User: The target is an archaeal thioredoxin-dependent peroxiredoxin, a peroxide-reducing enzyme, and the binder is a 90-residue minibinder.

Target sequence: MQATTSIQTGTRAPEFTSLLTTGDVVKLEDYKGKKVVLYFYPKDDTPGCTIEACGLRDQYAKIRELGAEVLGVSVDNVVSHQHFTQKFNLPFQLVADSDKSITRAYGVLNEKSNMARRVTFIIDEKGIVEKVFDPVKADAHTQQVIDALSQ

Starting binder: ESLKEKAERLLEKVERLAKEYAKSKKRKSRESKRLLEQALDAALEIIKIIREYEKQDPKYRRKHEDFFRYLYRVARKLIRYFRRELRRRR

Modelled complex:
Amino acid sequence: MQATTSIQTGTRAPEFTSLLTTGDVVKLEDYKGKKVVLYFYPKDDTPGCTIEACGLRDQYAKIRELGAEVLGVSVDNVVSHQHFTQKFNLPFQLVADSDKSITRAYGVLNEKSNMARRVTFIIDEKGIVEKVFDPVKADAHTQQVIDALSQ
Amino acid sequence: ESLKEKAERLLEKVERLAKEYAKSKKRKSRESKRLLEQALDAALEIIKIIREYEKQDPKYRRKHEDFFRYLYRVARKLIRYFRRELRRRR
């Protein structure tokens, strides 16, 4: 079992810059003013990761109504993200972390697989981590997110 | 190394360089210009690989059509972005 992330609630979420599914370059700070559901997952288009992404997709309108945006992070490149998004009609953006720098900064890199562990951070409107779900089970993830955002 | 593998390696290089550029707050620095030029060069090399892909036999082309279609869209968008950023420097 991989050690849990060292990122604690009440701390500033590590800043990052990367490419979204759209090919746009964004920074985490661009989302100030909204909560961000920043969820890490191992790999596009695999059974567990698909369950997780589709669950969030199916509740995306509710998540947005609760004042949050969703960003998924994996070590896949932007082309893989575009394929995964198109295949499952995902309405939110995925972040390409092919150099693993974001995954490493959030302390969620699985050292054996060199992929992200399944961990979710809820980041508040000011960029502060308010919840950490580590580890996450794919089939429970969406309800955990909704419950946290409803509090 | 297949054309797809070479393209993936270049895409990941472009992703890294774009990240490094965007982290810089000094848009007009020599380092920022170098990052943009390197990123643009790598993205243009991806276009050359797509041209090589278009010359492959039909079986290979059908197998990887989705990948190269998405790659082209991303590469074009990134090339436009890097050229725009270079122009803003004068």
């Amino acid at each position: 079992m991989q050690a849990t992330t060292s990122i604690q609630t009440g701390t500033r979420a590590p800043e990052f810059t990367s490419l979204l599914t759209t090919g746009d370059v964004v920074k985490l700070e661009d989302y100030k003013g909204k909560k961000v559901v920043l969820y890490f997952y191992p790999k596009d288009d695999t059974p567990g990761c698909t369950i997780e992404a589709c669950g969030l997709r199916d509740q995306y309108a509710k998540i947005r109504e609760l004042g949050a945006e969703v960003l998924g992070v994996s070590v896949d490149n932007v082309v893989s993200h575009q394929h995964f998004t198109q295949k499952f009609n995902l309405p939110f953006q995925l972040v390409a972390d092919s150099d693993k720098s974001i995954t490493r900064a959030y302390g969620v890199l699985n050292e054996k697989s060199n992929m992200a562990r399944r961990v979710t951070f809820i980041i508040d409107e000011k960029g502060i981590v308010e919840k950490v779900f580590d580890p996450v089970k794919a089939d429970a993830h969406t309800q955990q997110v909704i419950d946290a955002l409803s509090q | 190394e297949s054309l797809k593998e070479k393209a993936e390696r270049l895409l990941e290089k472009v992703e890294r360089l774009a990240k490094e550029y965007a982290k810089s707050k000094k848009r007009k620095s020599r380092e920022s210009k170098r990052l943009l030029e390197q990123a643009l060069d790598a993205a243009l090399e991806i276009i050359k690989i797509i041209r090589e892909y278009e010359k492959q036999d039909p079986k290979y082309r059908r197998k990887h059509e989705d990948f190269f279609r998405y790659l082209y869209r991303v590469a074009r968008k990134l090339i436009r972005y890097f050229r725009r950023e270079l122009r803003r420097r004068r």

What is the site like?

Model: The target offers a helix bearing Val78, Val79, Gln82 and His83, just after Asn77. Nearby are strand residues Thr17 to Leu19, the stretch from Thr22 to Lys27, and an acidic loop of Asp97, Ser98 and Asp99. The binder meets these with its first and third helices. All structures and effects of swaps here are computed, not measured. Each mutant is built on and compared with the reference, the best design so far.

User: Does Tyr70Leu make the binder's predicted binding weaker?

Model: Not weaker; it is predicted to be much stronger. Tyr70 lies against the target's Gln82, His83 and Gln86. Leucine keeps the first two and trades Gln86 for Val79, while binder Glu12 settles against target Asn77. A compact hydrophobic side chain probably fits this helix face better than a long ring. This mutant becomes the reference.

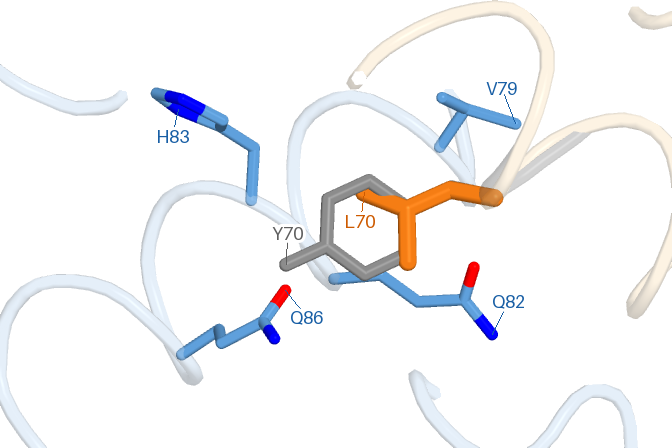
Tyr70Leu beside the target's Val79, Gln82, His83 and Gln86, with the old side chain gray, the new one orange and target residues blue. These views use one predicted model apiece and draw its polar contacts as dashes; the discussion ignores those that don't recur across predictions.

User: For Lys19Tyr with Val74His, which way does predicted binding move?

Model: Sharply downward, and the mutant has no reliable placement on the target. Binder Lys19 forms salt bridges with the target's Asp97 and Asp99, which tyrosine cannot do. Histidine also puts a polar ring where Val74 meets the target's hydrophobic Val78. Either swap could be responsible.

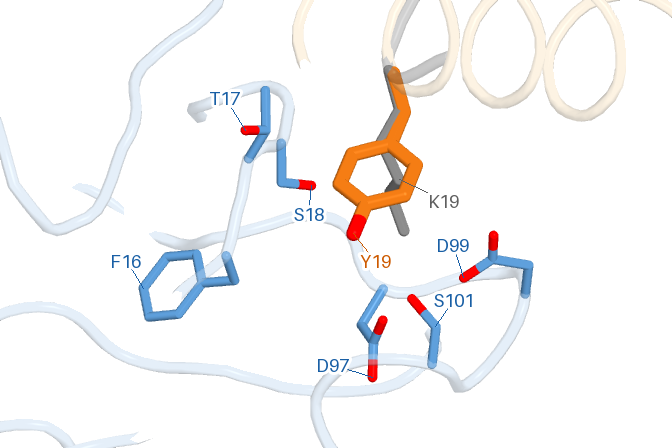
Lys19Tyr, laid onto the earlier design's pose, near the target's Thr17, Ser18, Asp97, Asp99 and Ser101.

User: Is the mutant with Glu12Asp and Lys77Asn expected to bind more strongly?

Model: No, it is expected to be far weaker. Binder Asn77 keeps the lysine's hydrogen bond to the backbone of target Thr22 but loses the salt bridge to Asp24. The shorter Asp12 bonds to the target's Ser98 instead of its Asn77. Binder Glu15 also loses its bond to the target's Val78 backbone and sits near the like-charged Asp97. The two swaps cannot be separated here.

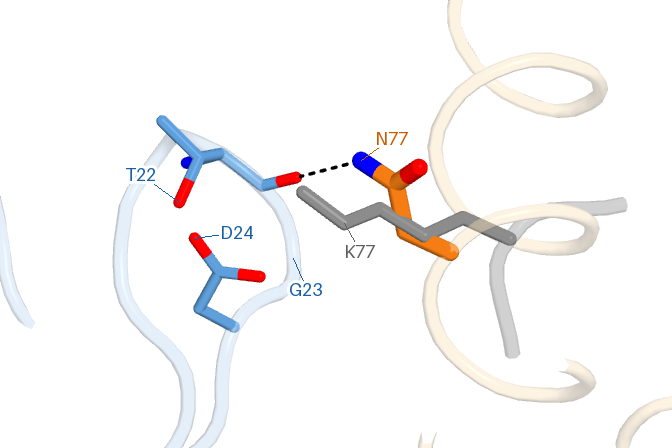
Lys77Asn beside the target's Thr22, Gly23 and Asp24.

User: Classify predicted binding with Glu8Gln and Lys77Glu as increased, decreased or unchanged.

Model: Greatly decreased, with no dependable model of the complex. Binder Glu8 only grazes target Asn77, whereas Lys77 pairs with target Asp24. Facing that aspartate with another acid is the likelier problem, though neither swap is tested alone.

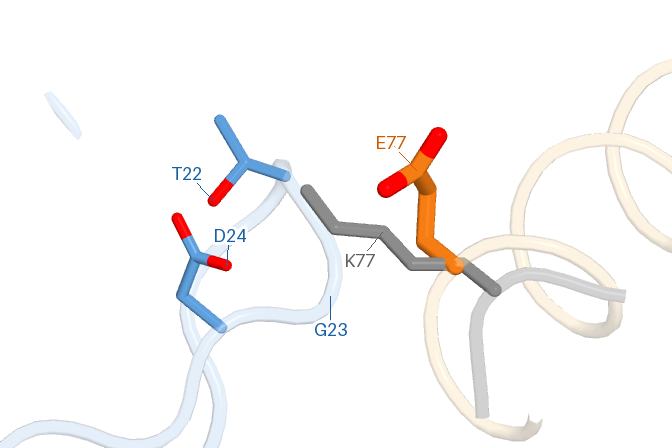
Lys77Glu near the target's Thr22, Gly23 and Asp24.

User: Would Ala18Val with Val74Tyr weaken binding in the model?

Model: No, modelled binding is stronger. Ala18 only brushes the target's Val25, while valine rests on its Leu19. Val74 meets just the target's Val78, while tyrosine spans Gly23, Val78 and Val79. Both swaps plausibly fill spare room over nonpolar surface, so they share the credit.

Elsewhere, binder Glu8 gains a hydrogen bond to target Asn77 and binder Asp66 meets target His83, although binder Lys19 lets go of Thr17, Asp97 and Ser101. This is the new reference, carrying Tyr70Leu, Ala18Val and Val74Tyr.

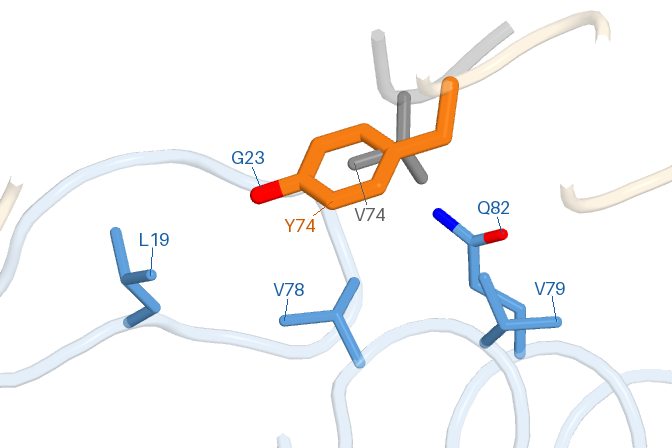
Val74Tyr among the target's Leu19, Gly23, Val78, Val79 and Gln82.

User: In which direction do Glu15Val and Phe67Tyr together shift predicted binding?

Model: Far downward, leaving no trustworthy pose. Binder Glu15 hydrogen-bonds to the target's Ser98 and Val78 backbone, and valine's side chain can do neither. Tyrosine adds a hydroxyl to the ring resting on target Val79. The lost bonds are a plausible cause, but both swaps may contribute.

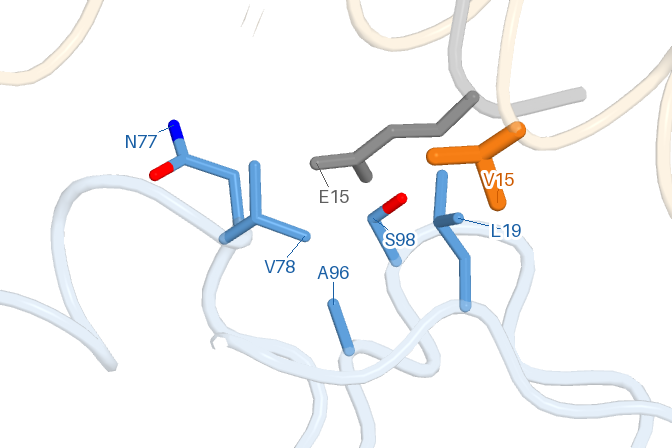
Glu15Val near the target's Leu19, Asn77, Val78, Ala96 and Ser98.

User: Do Phe67Tyr and Leu70Ala give a stronger predicted binder?

Model: No, the prediction is a much weaker one. Tyr67 still meets the target's Val79, but alanine gives up leucine's packing on Gln82 and His83 and hardly reaches that helix. Binder Glu12 also loses hold of target Asn77. Alanine seems too small, though the tyrosine may share the blame.

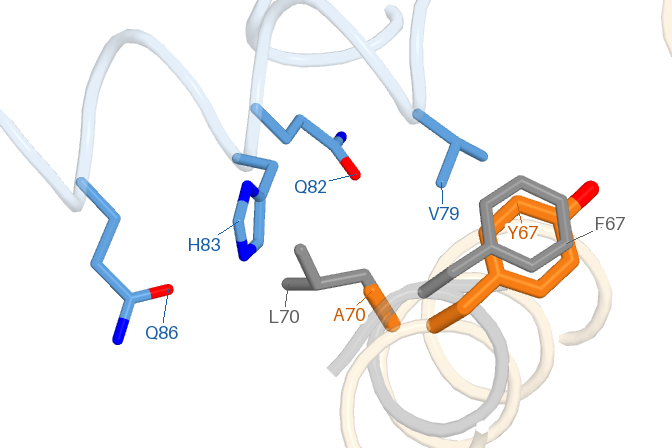
Leu70Ala and Phe67Tyr opposite the target's Val79, Gln82, His83 and Gln86.

User: With Phe67Tyr alone, is computed binding increased, decreased or unchanged?

Model: Decreased, though less than in the paired mutants, suggesting that Leu70Ala and Glu15Val each add a cost. Both rings sit on target Val79, but binder Glu12 and Asp66 lose their packing on target Asn77 and His83. The hydroxyl may be awkward beside this nonpolar spot.

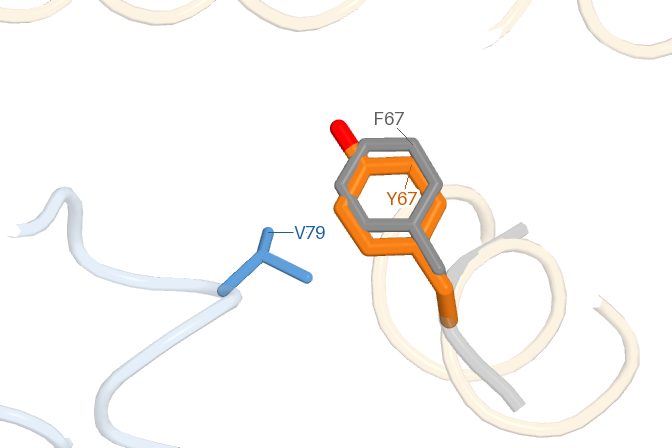
Phe67Tyr against the target's Val79.

User: Do Leu11Gln and Lys23Ala weaken predicted binding?

Model: Yes, the predicted loss is large. Gln11 keeps leucine's contacts with the target's Asn77 and Val79 and even adds hydrogen bonds to the backbone of Val78 and Val79. Ala23 largely loses the lysine's contact with target Thr17, and binder Glu8 and Asp66 lose their partners. The new bonds may not repay the cost of burying a polar amide.

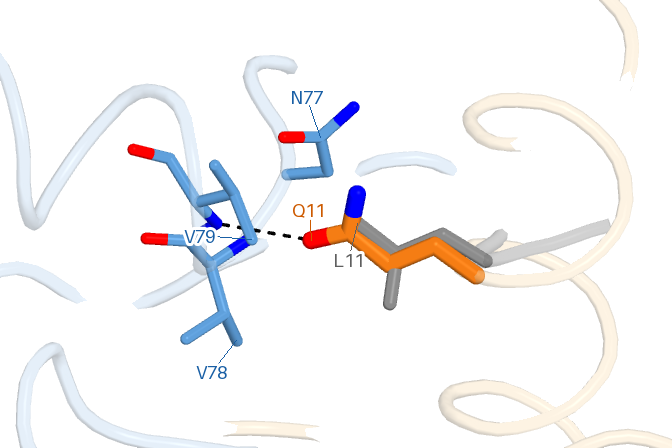
Leu11Gln beside the target's Asn77, Val78 and Val79.

User: Which way does modelled binding go with Leu71Phe and Tyr74His?

Model: Steeply downward. Both positions loosen their hold on the target's Val79: Phe71, despite being larger than leucine, scarcely reaches it, and His74 keeps only Gly23 and Val78. Binder Glu8 and Glu12 also lose their hydrogen bonds to target Asn77. Poorer coverage of Val79 is a likely explanation, without singling out either swap.

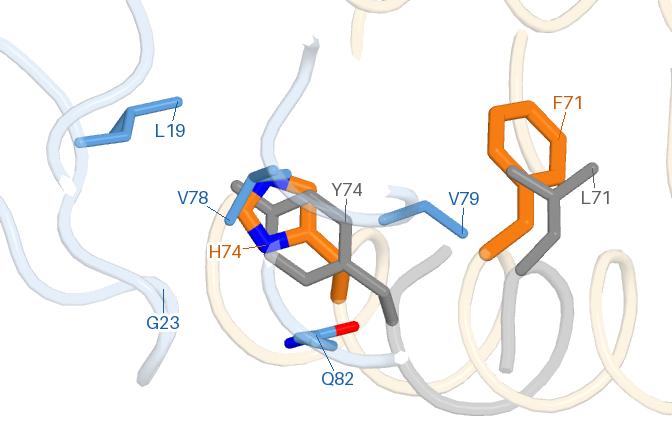
Tyr74His and Leu71Phe near the target's Leu19, Gly23, Val78, Val79 and Gln82.

User: Is Arg89Phe predicted to be a stronger binder?

Model: No, it is predicted to bind about as well. Position 89 lies at the end of the binder's third helix, where neither side chain makes lasting contact with the target. The swap is not kept.

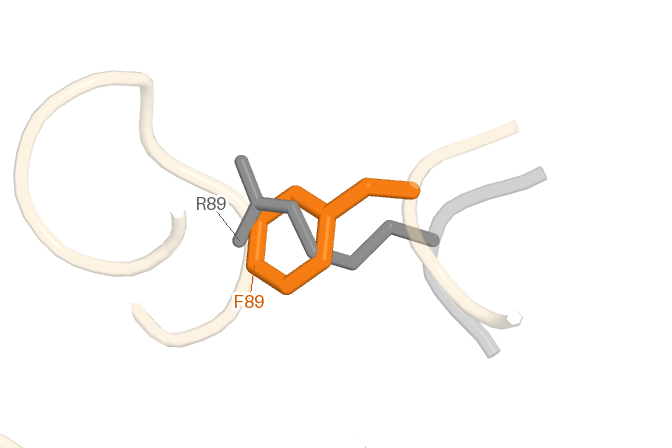
Arg89Phe, with no target residue close enough to draw.

User: How would you classify the predicted effect of Leu11Gln by itself?

Model: Binding is predicted to decrease greatly, so this swap needs no help from Lys23Ala to do harm. Glutamine still meets target Val79 but leaves Asn77, and binder Glu8 and Glu12 also lose contacts with that asparagine. Leucine probably provides a hydrophobic seat that steadies its polar neighbours.

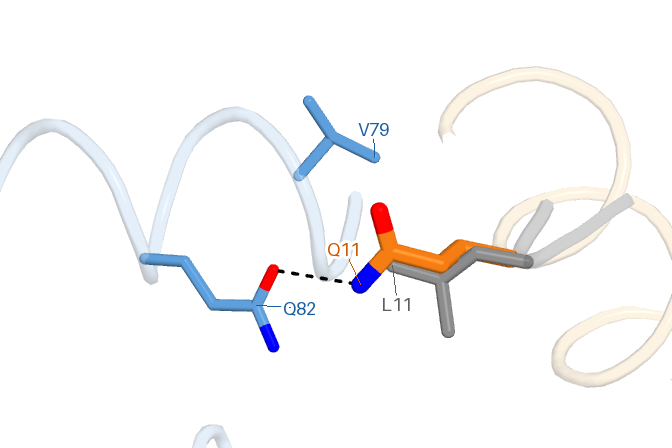
Leu11Gln, with the old binder laid onto the new pose, near the target's Val79 and Gln82.

User: Is the mutant with Glu12Asp and Leu78Phe expected to be weaker?

Model: Not weaker, just equivalent in the prediction, so the reference stays. Asp12 loses glutamate's hydrogen bond to target Asn77 and only skims it and Ser98. Binder Phe78 reaches target Leu19, whereas the reference's leucine has no stable partner. The effects may cancel, or both may be small. This hints that Lys77Asn is the costlier swap in the earlier Glu12Asp pair.

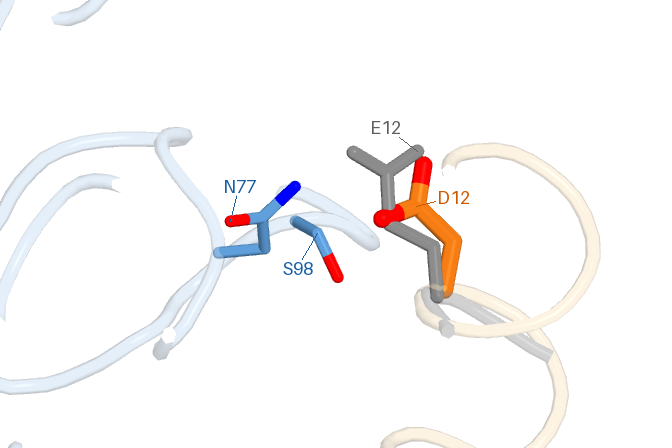
Glu12Asp beside the target's Asn77 and Ser98.

User: Does Lys63Glu move predicted binding in either direction?

Model: There is no real change. Neither residue at this third-helix position engages the target consistently, which probably explains why reversing the charge is tolerated. The reference keeps its lysine.

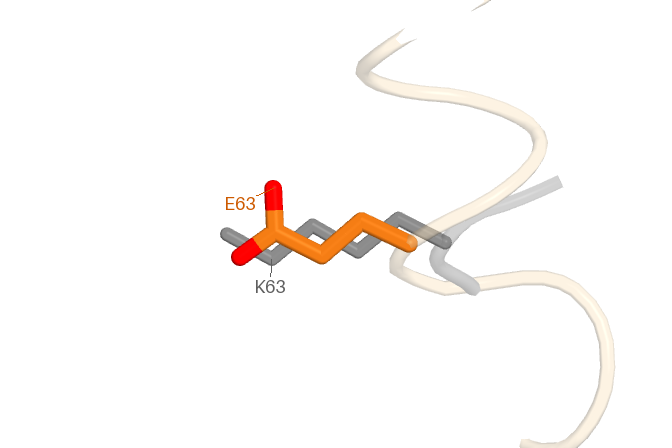
Lys63Glu, with no target residue near enough to show.

User: Do Leu11Phe and Glu12Leu make a stronger binder in the model?

Model: No, modelled binding is far weaker, and no convincing complex emerges. Phenylalanine may be too bulky for Leu11's place against the target's Asn77 and Val79, and leucine cannot replace Glu12's hydrogen bond to that asparagine. These are inferences from the reference's contacts, and either swap could dominate.

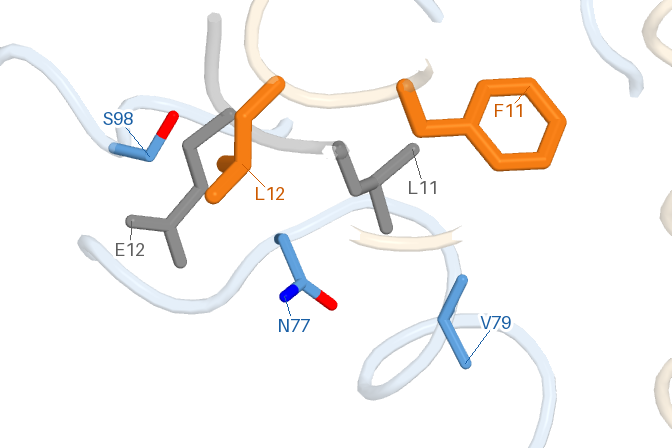
Glu12Leu and Leu11Phe near the target's Asn77, Val79 and Ser98.

User: With Glu12Arg and Lys19Asp, is expected binding increased, decreased or unchanged?

Model: Strongly decreased, and the binder's position becomes uncertain. Binder Lys19 pairs with target Asp99, so aspartate would bring a negative charge to an acidic loop. Arginine meanwhile replaces Glu12 with a longer, positive side chain beside the target's Asn77 and Ser98. Either reversal could be disruptive.

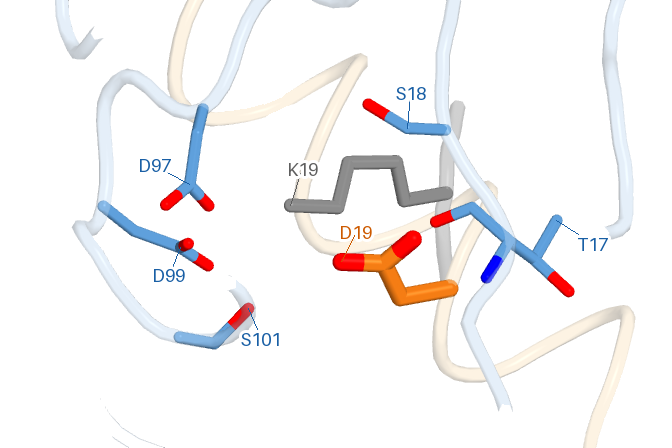
Lys19Asp near the target's Thr17, Ser18, Asp97, Asp99 and Ser101.

User: Would Lys23Arg with Leu70Met weaken predicted binding?

Model: Yes, the prediction is far weaker. Arg23 meets target Thr17 as lysine does. Met70 keeps the target's Gln82 and His83 and adds Gln86, while binder Asp66 leaves His83. These modest changes do not explain so large a drop.

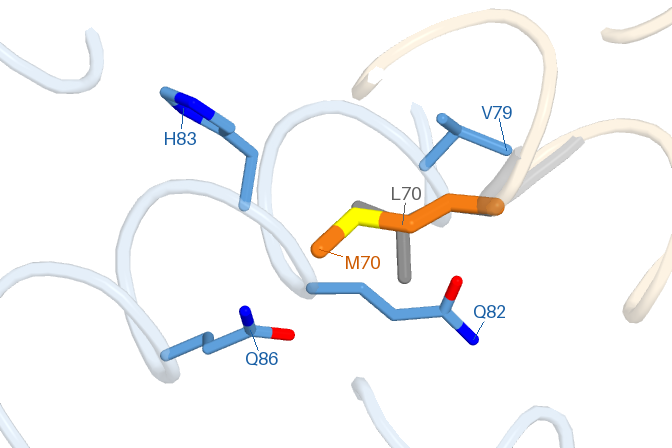
Leu70Met beside the target's Val79, Gln82, His83 and Gln86.

User: Which design comes out best overall?

Model: The reference carrying Ala18Val, Tyr70Leu and Val74Tyr. It is predicted to bind far better than the start, with a confidently modelled interface.

Final binder: ESLKEKAERLLEKVERLVKEYAKSKKRKSRESKRLLEQALDAALEIIKIIREYEKQDPKYRRKHEDFFRLLYRYARKLIRYFRRELRRRR

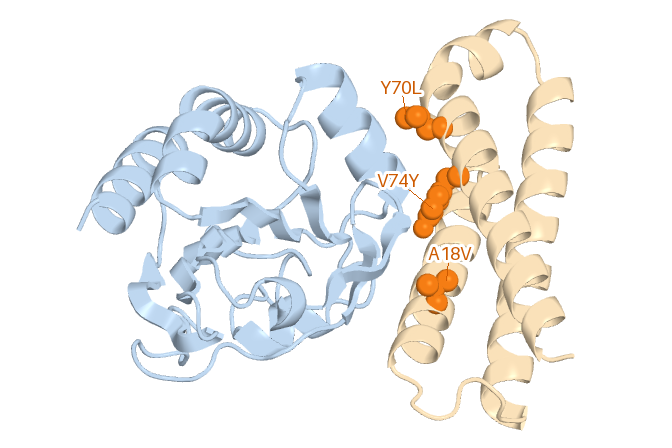
The whole final complex, with the target pale blue, the binder pale orange and the side chains that differ from the start as orange spheres.

User: What does this target want from a binder?

Model: The predictions favor well-fitted hydrophobic cover around the target's Val78 and Val79, from binder Leu11, Phe67, Leu71 and Tyr74. They also favor binder Leu70 against Gln82 and His83, and binder Val18 on the target's Leu19. Single swaps support the choices at 11, 67 and 70; the rest relies on paired swaps and contacts.

Around that patch, they favor hydrogen bonds from binder Glu15 to the target's Val78 backbone and Ser98, and positive charges at binder 19 and 77, facing Asp99 and Asp24. Binder Glu8 and Glu12 bond to target Asn77, though those bonds appear less essential.

They argue against glutamine at binder 11, tyrosine at 67 or 70 and, less directly, alanine at 70, histidine at 74 and acids at 19 or 77. The swaps at 63 and 89, away from the interface, make little predicted difference.